The target is a PilZ domain-containing protein from Desulfobacterales, possibly just one domain of it.

Target sequence: MNFEARRFRKNTRTTVWPDIRATLKIIDPYSDKRKALTIQGRVNDLGGAGMFLLTDESVPVPAKADIIIDFDSGNSPELVLTARGEIVRRTSRGVGLRFTAIDMSDLQRCILARMNR

Starting nanobody binder, numbered sequentially along the chain: QVQLQESGGGLVQAGGSLRLSCAASGRGFTVLVMAWFRQTPGKEREFVAAIFYEWNTTLYADSVKGRLTISRGNAKNTVSLQMNVLKPDDTAVYYCAAGVYGGGQPSVYWGQGTQVTVSS

Co-folded model of the target and the binder:
Amino acid sequence: MNFEARRFRKNTRTTVWPDIRATLKIIDPYSDKRKALTIQGRVNDLGGAGMFLLTDESVPVPAKADIIIDFDSGNSPELVLTARGEIVRRTSRGVGLRFTAIDMSDLQRCILARMNR
Amino acid sequence: QVQLQESGGGLVQAGGSLRLSCAASGRGFTVLVMAWFRQTPGKEREFVAAIFYEWNTTLYADSVKGRLTISRGNAKNTVSLQMNVLKPDDTAVYYCAAGVYGGGQPSVYWGQGTQVTVSS
């Protein structure tokens, strides 16, 4: 919904909010406990309590996930943040997650550094 | 669309104070963060201060801690930067920036900047 970039204005310093991508590593509670499901997608919404990840992949709900958020398309190792959360919602466009463990100072630092690019 | 308007820059003697303000206007967006950056000619733009709305937390560059304070203004999506004990090294163009979600796409918007000049 919010991920289509359309920029053609000139005089205002407008930066398209950086493409933030995330990888989810999910241990499916309904399968072999050694199985891990890995899902990648673009972050559509990011807030203090969670995020919405755009993906077509099927996921269990609810499910715990390890989360890797990349704020600079793999170009900046210092702008990669790990977190933990729970998938709480599945829609036709993607999945909603609630954060259960995230370093808020690192999240804020990553956001500010990406804004200034 | 989101537009940012800064105000409050000017000339002040060292040791003096200024108060900058910034308002974000538009429809259908949610502010994640509002921040101040500053830039002197020939140097990279540097972070000064930020406030994250949902988390109600503030962050500051080390060079300004204890002297500059960011706070929410009276109106929604408005922030102020109180600048005390100003030094000539604080001379710069100060830019307000907003990181937003909603309104069709996530975006970072910047104001046009306001000049702060601190004289000896």

Every structure and binding outcome here is a computer prediction rather than a measurement.

## Mutant 1

Does swapping the binder's alanine 35 to tryptophan, glutamate 54 to phenylalanine, alanine 97 to valine and tyrosine 109 to phenylalanine improve affinity? No, predicted affinity drops sharply, and no reliable complex emerges. The two alanines only graze target Leu112 and Met115, while the other positions make no lasting contact. Larger side chains may crowd the interface, but no single swap can be blamed. The starting sequence remains the working design.

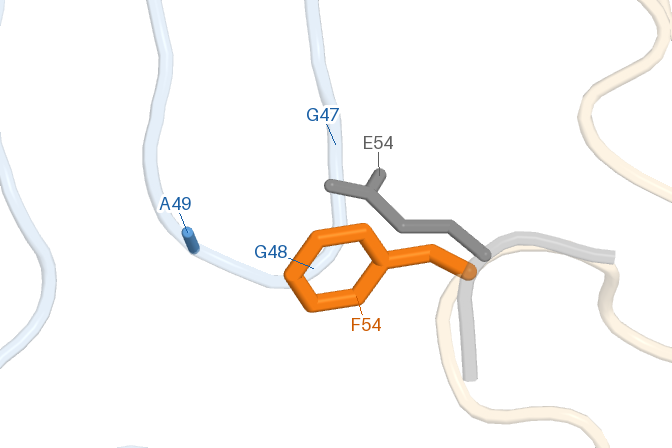
Glutamate 54 to phenylalanine, overlaid on the earlier pose near target Gly47, Gly48 and Ala49, with the old side chain gray, the new one orange and target residues blue. The close-ups each come from a single predicted structure, whose polar contacts are dashed; the text counts only contacts that most of the models share.

## Mutant 2

Does changing tyrosine 109 to tryptophan in CDR3 strengthen binding? No, predicted binding stays about the same. The tyrosine has no steady partner, whereas the larger ring reaches target Thr14 as the binder repositions. An added contact need not bring a gain, and the swap is dropped.

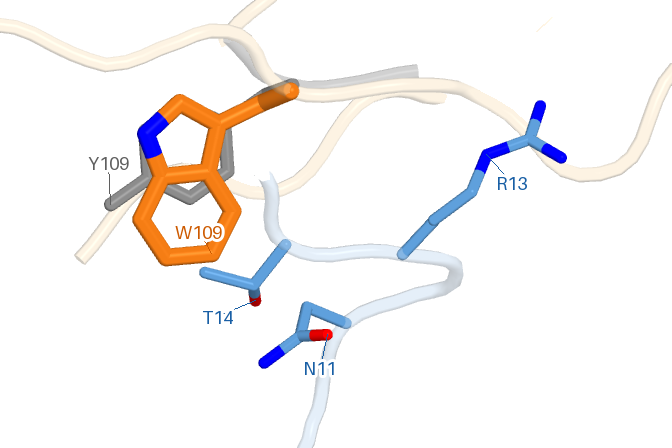
Tyrosine 109 to tryptophan, with target Asn11, Arg13 and Thr14.

## Mutant 3

Is binding favoured or disfavoured by swapping alanine 50 to leucine in CDR2? It is strongly disfavoured in the prediction, which finds no convincing placement for the binder. The alanine's methyl group already rests against target Leu112. Leucine is also hydrophobic but probably too large for the space, so alanine stays.

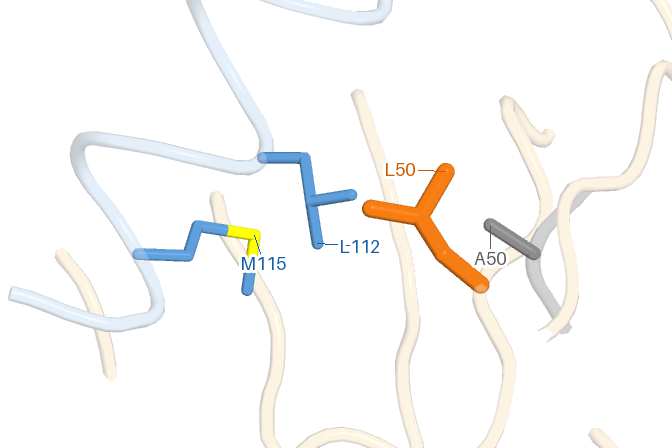
Alanine 50 to leucine, with target Leu112 and Met115.

## Mutant 4

What does changing leucine 32 to valine in CDR1 do to affinity? Computed affinity decreases. Leucine lies against target Ile111, while the shorter valine only brushes target Thr14 and Thr15. The binder moves, and its Trp55 loses target Gly47. Leucine's reach seems to help in this arrangement, and it is retained.

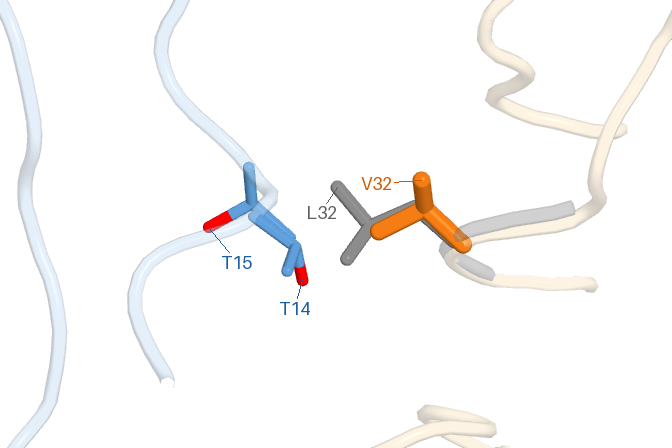
Leucine 32 to valine, with target Thr14 and Thr15.

## Mutant 5

Does affinity improve on swapping leucine 59 to asparagine in CDR2, along with glycine 99 to proline, glycine 104 to phenylalanine and glutamine 105 to leucine in CDR3? No, predicted affinity is steady. Position 59 trades target Gln108 for Leu112, and proline sits more closely than glycine against target Trp17 and Met115. The new Phe104 and Leu105 merely skim target Asn44.

As the binder resettles, its Phe37 gains target Met115 and its Trp55 loses target Ile111. Gains and losses may cancel, and none of the swaps is kept.

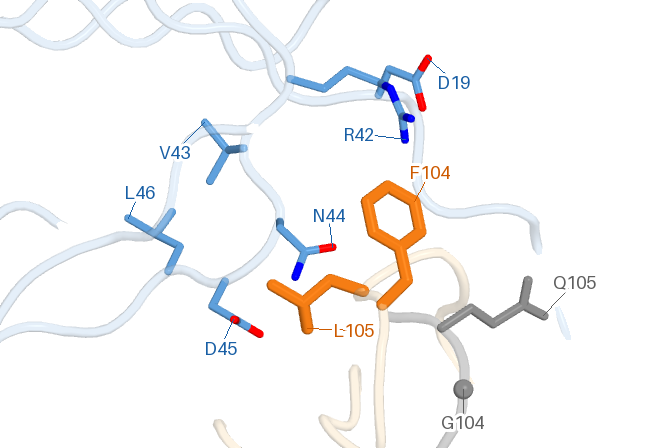
Glycine 104 to phenylalanine and glutamine 105 to leucine, near target Arg42, Val43, Asn44 and Asp45.

## Mutant 6

Does swapping glycine 99 to leucine on its own strengthen binding? Yes, it strengthens predicted binding. Glycine hardly reaches target Trp17 and Met115, but leucine nestles against both, plausibly filling a gap between their hydrophobic side chains. The binder also adjusts its position, bringing its Gln105 against target Pro18. This mutant becomes the working design.

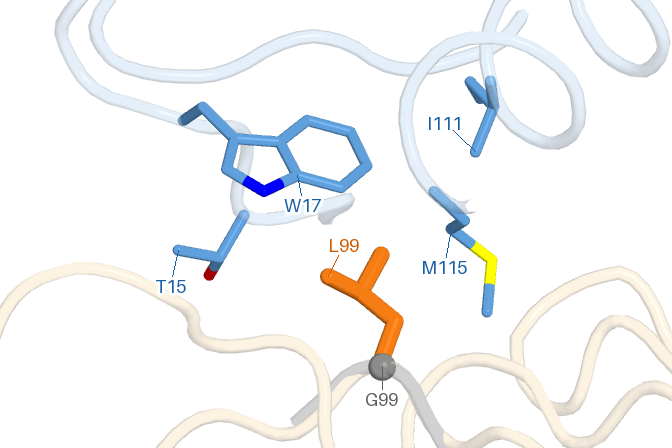
Glycine 99 to leucine, with target Thr15, Trp17, Ile111 and Met115.

## Mutant 7

Does changing proline 106 to tyrosine in CDR3 favour or disfavour binding? It does neither, according to the model. Proline lies along target Thr15, Val16 and Trp17. Tyrosine keeps only Trp17 but adds a backbone-to-backbone hydrogen bond with it, and unlike proline it has an amide hydrogen to donate. The binder shifts, and its Gln105 leaves target Pro18. The trade appears even, so the working design is unchanged.

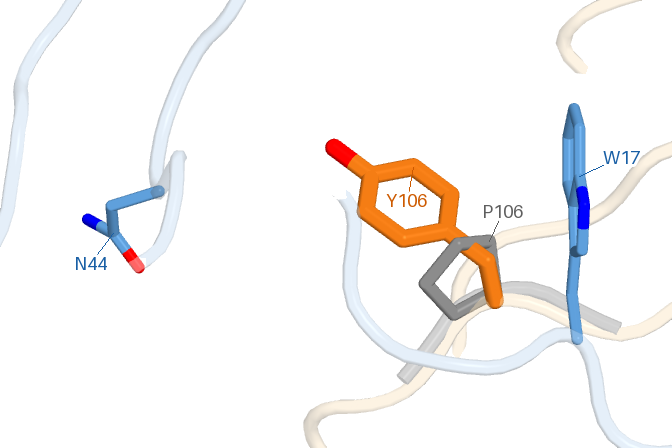
Proline 106 to tyrosine, with target Trp17 and Asn44.

## Mutant 8

How does affinity respond to swapping tyrosine 53 to phenylalanine in CDR2, with glycine 103 to serine, proline 106 to tyrosine and valine 108 to aspartate in CDR3? Predicted affinity increases. Positions 53 and 103 have no steady target contact before or after. Tyr106 again bonds to the backbone of target Trp17, and now also touches target Ile20.

Val108 offers only nonpolar contact with target Trp17 and Met115. Aspartate keeps Met115, forms a salt bridge with target Arg13, and hydrogen-bonds to Trp17 and to the backbone of target Thr15. In the altered pose, binder Tyr101 bonds to target Asn44, binder Gln105 moves from target Pro18 to Val16, and binder Arg45 comes near the like-charged target Arg13.

Since Tyr106 alone makes little difference, the polar network around Asp108 is a tempting explanation, but that swap is not isolated. All four enter the working design.

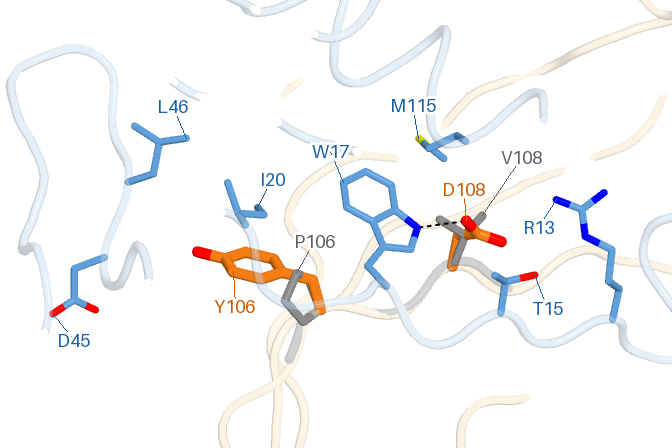
Proline 106 to tyrosine and valine 108 to aspartate, with target Arg13, Thr15, Trp17, Ile20 and Met115.

## Mutant 9

Does changing leucine 99 to aspartate improve affinity? No, modelled affinity drops steeply. Aspartate still touches target Trp17 and Met115, but burying a charge between them is probably costly. Elsewhere in CDR3, Tyr101 loses target Asn44, Tyr106 loses target Ile20, and Asp108 loses its salt bridge to target Arg13. Leucine stays.

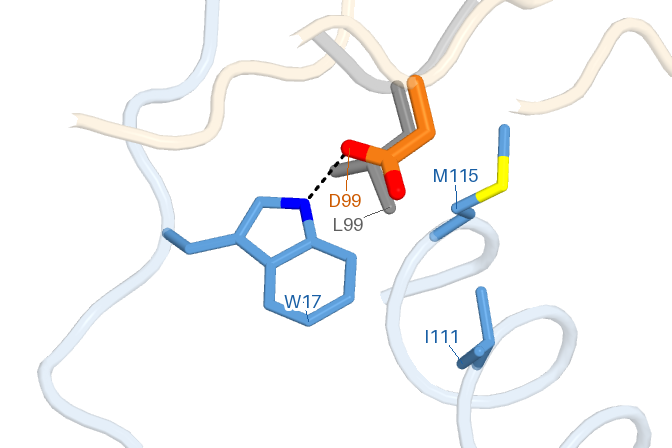
Leucine 99 to aspartate, with target Trp17, Ile111 and Met115.

## Mutant 10

Is binding strengthened by swapping phenylalanine 52 to asparagine, tyrosine 106 to phenylalanine, serine 107 to glycine and tyrosine 109 to histidine? No, predicted binding gets much weaker. The three CDR3 positions keep their contacts, including that of position 109 with target Thr14. In CDR2, however, Phe52 covers target Gln108, Ile111 and Leu112, whereas asparagine only grazes target Met104 and Gln108.

Binder Val33 loses target Met115 and binder Trp55 loses target Gln108, though binder Glu54 and Leu99 pick up target Gly48 and Ile111, respectively. Losing the ring at 52 is the likeliest cause, but it is not tested alone. The mutant is set aside.

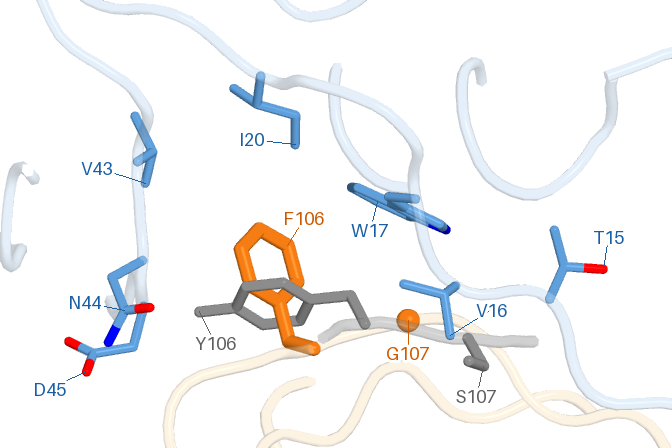
Tyrosine 106 to phenylalanine and serine 107 to glycine, with target Thr15, Val16, Trp17 and Ile20.

## Mutant 11

Does the combination of alanine 50 to arginine, tryptophan 55 to methionine, serine 107 to phenylalanine and tyrosine 109 to aspartate favour binding? It is predicted to disfavour binding heavily, leaving no trustworthy complex. Arginine puts bulk and charge beside target Leu112, where even leucine fares poorly. Methionine replaces a broad CDR2 ring that spans target Gly47, Gly48, Met104, Leu107 and Gln108. Either could be responsible, as could the CDR3 swaps, and none is adopted.

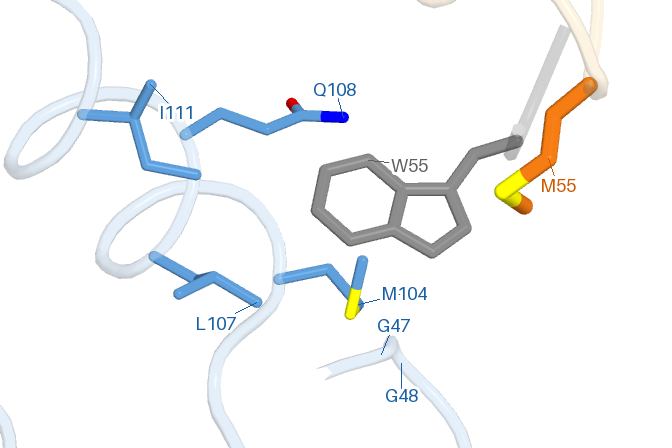
Tryptophan 55 to methionine, overlaid on the earlier pose with target Gly47, Gly48, Met104, Leu107, Gln108 and Ile111.

## Mutant 12

What is the effect of swapping alanine 35 to methionine, tryptophan 55 to phenylalanine, serine 107 to glycine and tyrosine 109 to glutamate? Computed affinity decreases greatly, and the binder cannot be placed with confidence. As in mutant 1, a larger residue replaces Ala35 near target Leu112, and phenylalanine may cover less of the target than Trp55 does. With four swaps together, these remain suspicions. The working design stands.

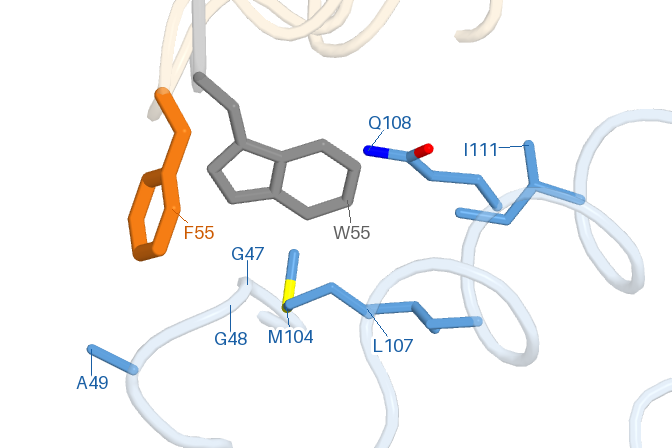
Tryptophan 55 to phenylalanine, with target Gly47, Gly48, Met104, Leu107, Gln108 and Ile111.

## Mutant 13

Does swapping threonine 57 to asparagine, tyrosine 106 to lysine, aspartate 108 to tyrosine and tyrosine 109 to glutamate improve affinity? No, predicted affinity drops. Asn57 preserves the hydrogen bond to target Gln108, and Glu109 adds one to target Thr14. Lys106 gives up target Ile20 for a salt bridge with target Asp45 and a bond to the backbone of target Leu46.

Tyr108 lies against target Thr15, Trp17, Pro18 and Met115, but lacks aspartate's salt bridge to target Arg13 and its hydrogen bond to Trp17. Binder Phe37 and Ala97 gain target Met115 while binder Leu99 loses it, and binder Tyr101 releases target Asn44. The new contacts apparently fail to repay the lost ones, so the swaps are dropped.

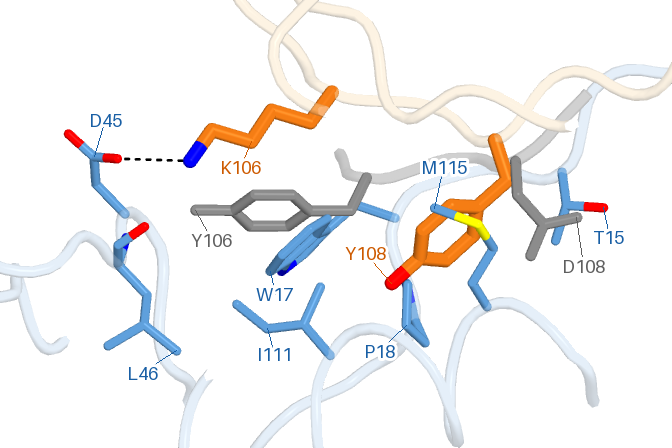
Aspartate 108 to tyrosine and tyrosine 106 to lysine, with target Thr15, Trp17, Pro18, Asp45, Leu46 and Met115.

## Mutant 14

Does changing leucine 32 to asparagine strengthen binding? No, modelled binding stays about the same. In the working design, Leu32 no longer touches the target steadily, and neither does asparagine. That probably explains why a position that matters in mutant 4 now tolerates change. Leucine is left in place.

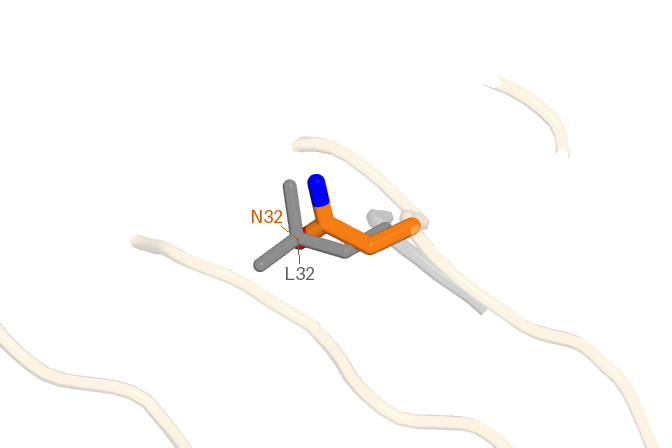
Leucine 32 to asparagine, with no target residue close enough to show.

## Mutant 15

Does swapping threonine 57 to serine in CDR2 help or hinder binding? It does neither in the prediction. Both residues carry a hydroxyl and hydrogen-bond to target Gln108, so threonine's extra methyl seems dispensable. The working design keeps threonine.

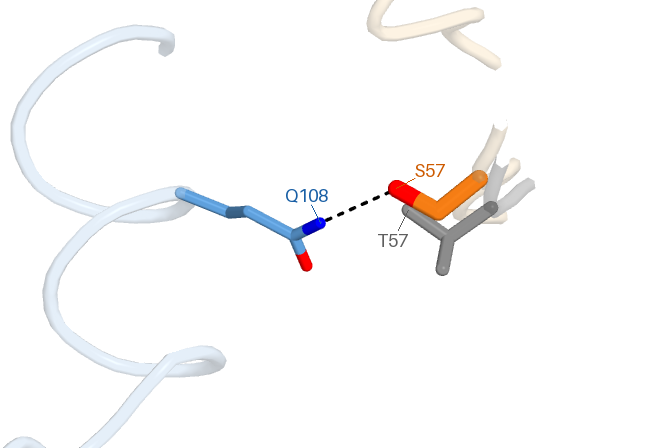
Threonine 57 to serine, with target Gln108.

## Mutant 16

How does changing glycine 28 to serine in CDR1 affect affinity? There is no discernible effect on predicted affinity. Neither residue engages the target, so the added hydroxyl has no partner there. Glycine stays.

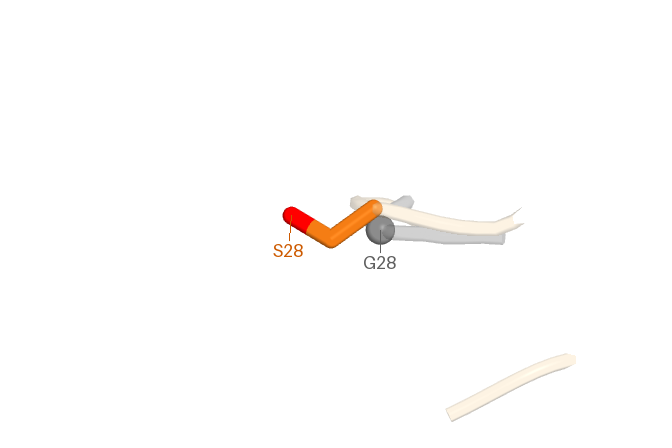
Glycine 28 to serine, with no target residue near enough to draw.

## Mutant 17

Does swapping valine 31 to proline in CDR1 improve affinity? No, computed affinity is steady. Neither side chain makes lasting contact with the target, and the loop seems to accept the more rigid proline. Binder Asp108 slips off target Met115 at no evident cost. The swap is not carried forward.

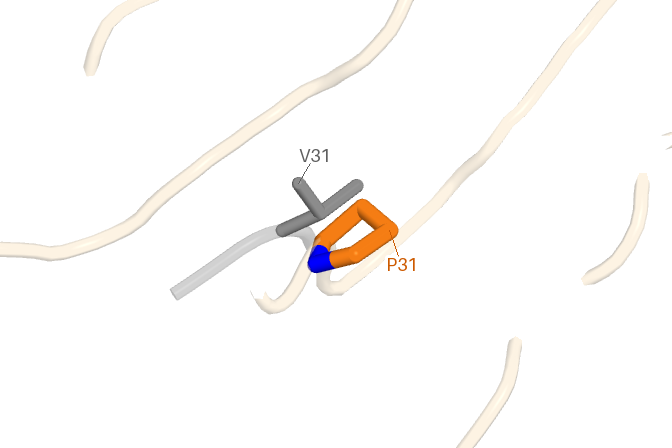
Valine 31 to proline, with no target residue in drawing range.

## Mutant 18

Does binding strengthen on swapping phenylalanine 52 to leucine, alanine 97 to tryptophan, leucine 99 to isoleucine and tyrosine 106 to phenylalanine? No, predicted binding gets far weaker, with no dependable complex. All the new residues are hydrophobic, so shape may be the trouble. Position 52 loses its ring beside target Ile111 and Leu112, and position 97 grows greatly near target Met115. The causes cannot be separated, and nothing is kept.

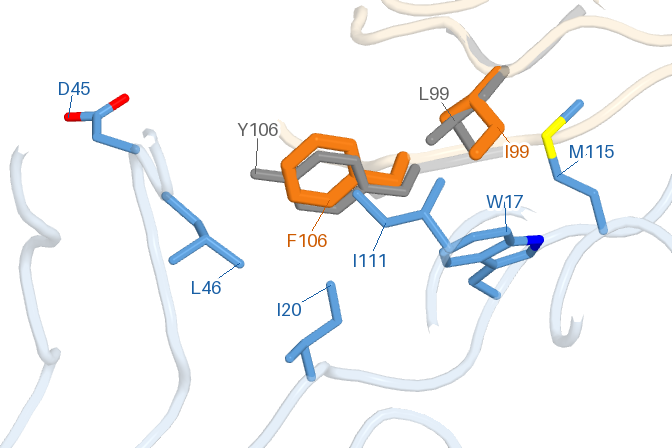
Tyrosine 106 to phenylalanine and leucine 99 to isoleucine, overlaid on the earlier pose with target Trp17, Ile20, Ile111 and Met115.

## Mutant 19

Does changing tyrosine 106 to glutamate favour or disfavour binding? It disfavours predicted binding. The backbone bond to target Trp17 and the contact with target Ile20 disappear, leaving only light touches on target Thr14, Val16 and Trp17. As the binder moves, its Trp55 loses target Gly47 and Gly48, and its Tyr101 loses target Asn44. A negative charge may suit this partly hydrophobic spot poorly, especially near target Asp45. Tyrosine stays.

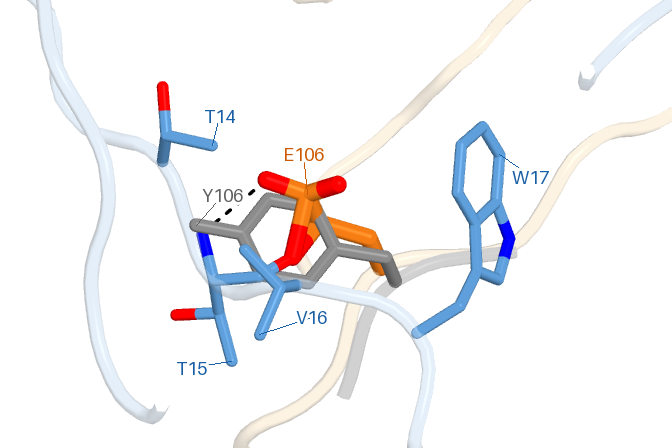
Tyrosine 106 to glutamate, with target Thr14, Thr15, Val16 and Trp17.

## What does this target want from a binder?

The best design overall is mutant 8, which is predicted to bind better than the start, with moderate confidence in its interface. It carries tyrosine 53 to phenylalanine, glycine 99 to leucine, glycine 103 to serine, proline 106 to tyrosine and valine 108 to aspartate.

Its sequence: QVQLQESGGGLVQAGGSLRLSCAASGRGFTVLVMAWFRQTPGKEREFVAAIFFEWNTTLYADSVKGRLTISRGNAKNTVSLQMNVLKPDDTAVYYCAALVYGSGQYSDYWGQGTQVTVSS

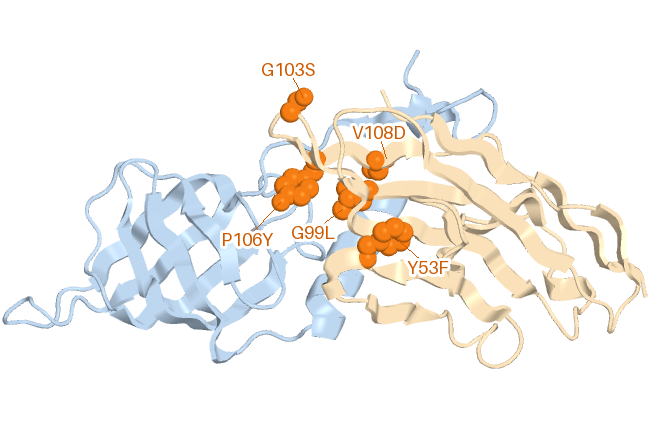
The whole final complex, with the target pale blue, the binder pale orange and the side chains that differ from the start as orange spheres.

Against the target's helical face, from Met104 to Asn116, the predictions favour closely fitted hydrophobic residues on the binder: a small Ala50, the rings of Phe52 and Trp55, and Leu99 between target Trp17 and Met115. The evidence at 50 and 99 includes single swaps, while that at 52 and 55 comes only from combinations. Binder position 57 reaches target Gln108 about equally well with threonine or serine.

Along the target's Arg13 to Trp17 stretch, the predictions favour a CDR3 that pairs with the backbone, with Tyr106 against target Trp17 and Ile20 and, more tentatively, Asp108 facing target Arg13. Binder positions 28, 31 and 32 seem to offer little in this arrangement.

They argue against bulk at binder position 50, negative charge at 99 or 106, and, less certainly, enlarging Ala35 or Ala97 or shrinking the CDR2 rings.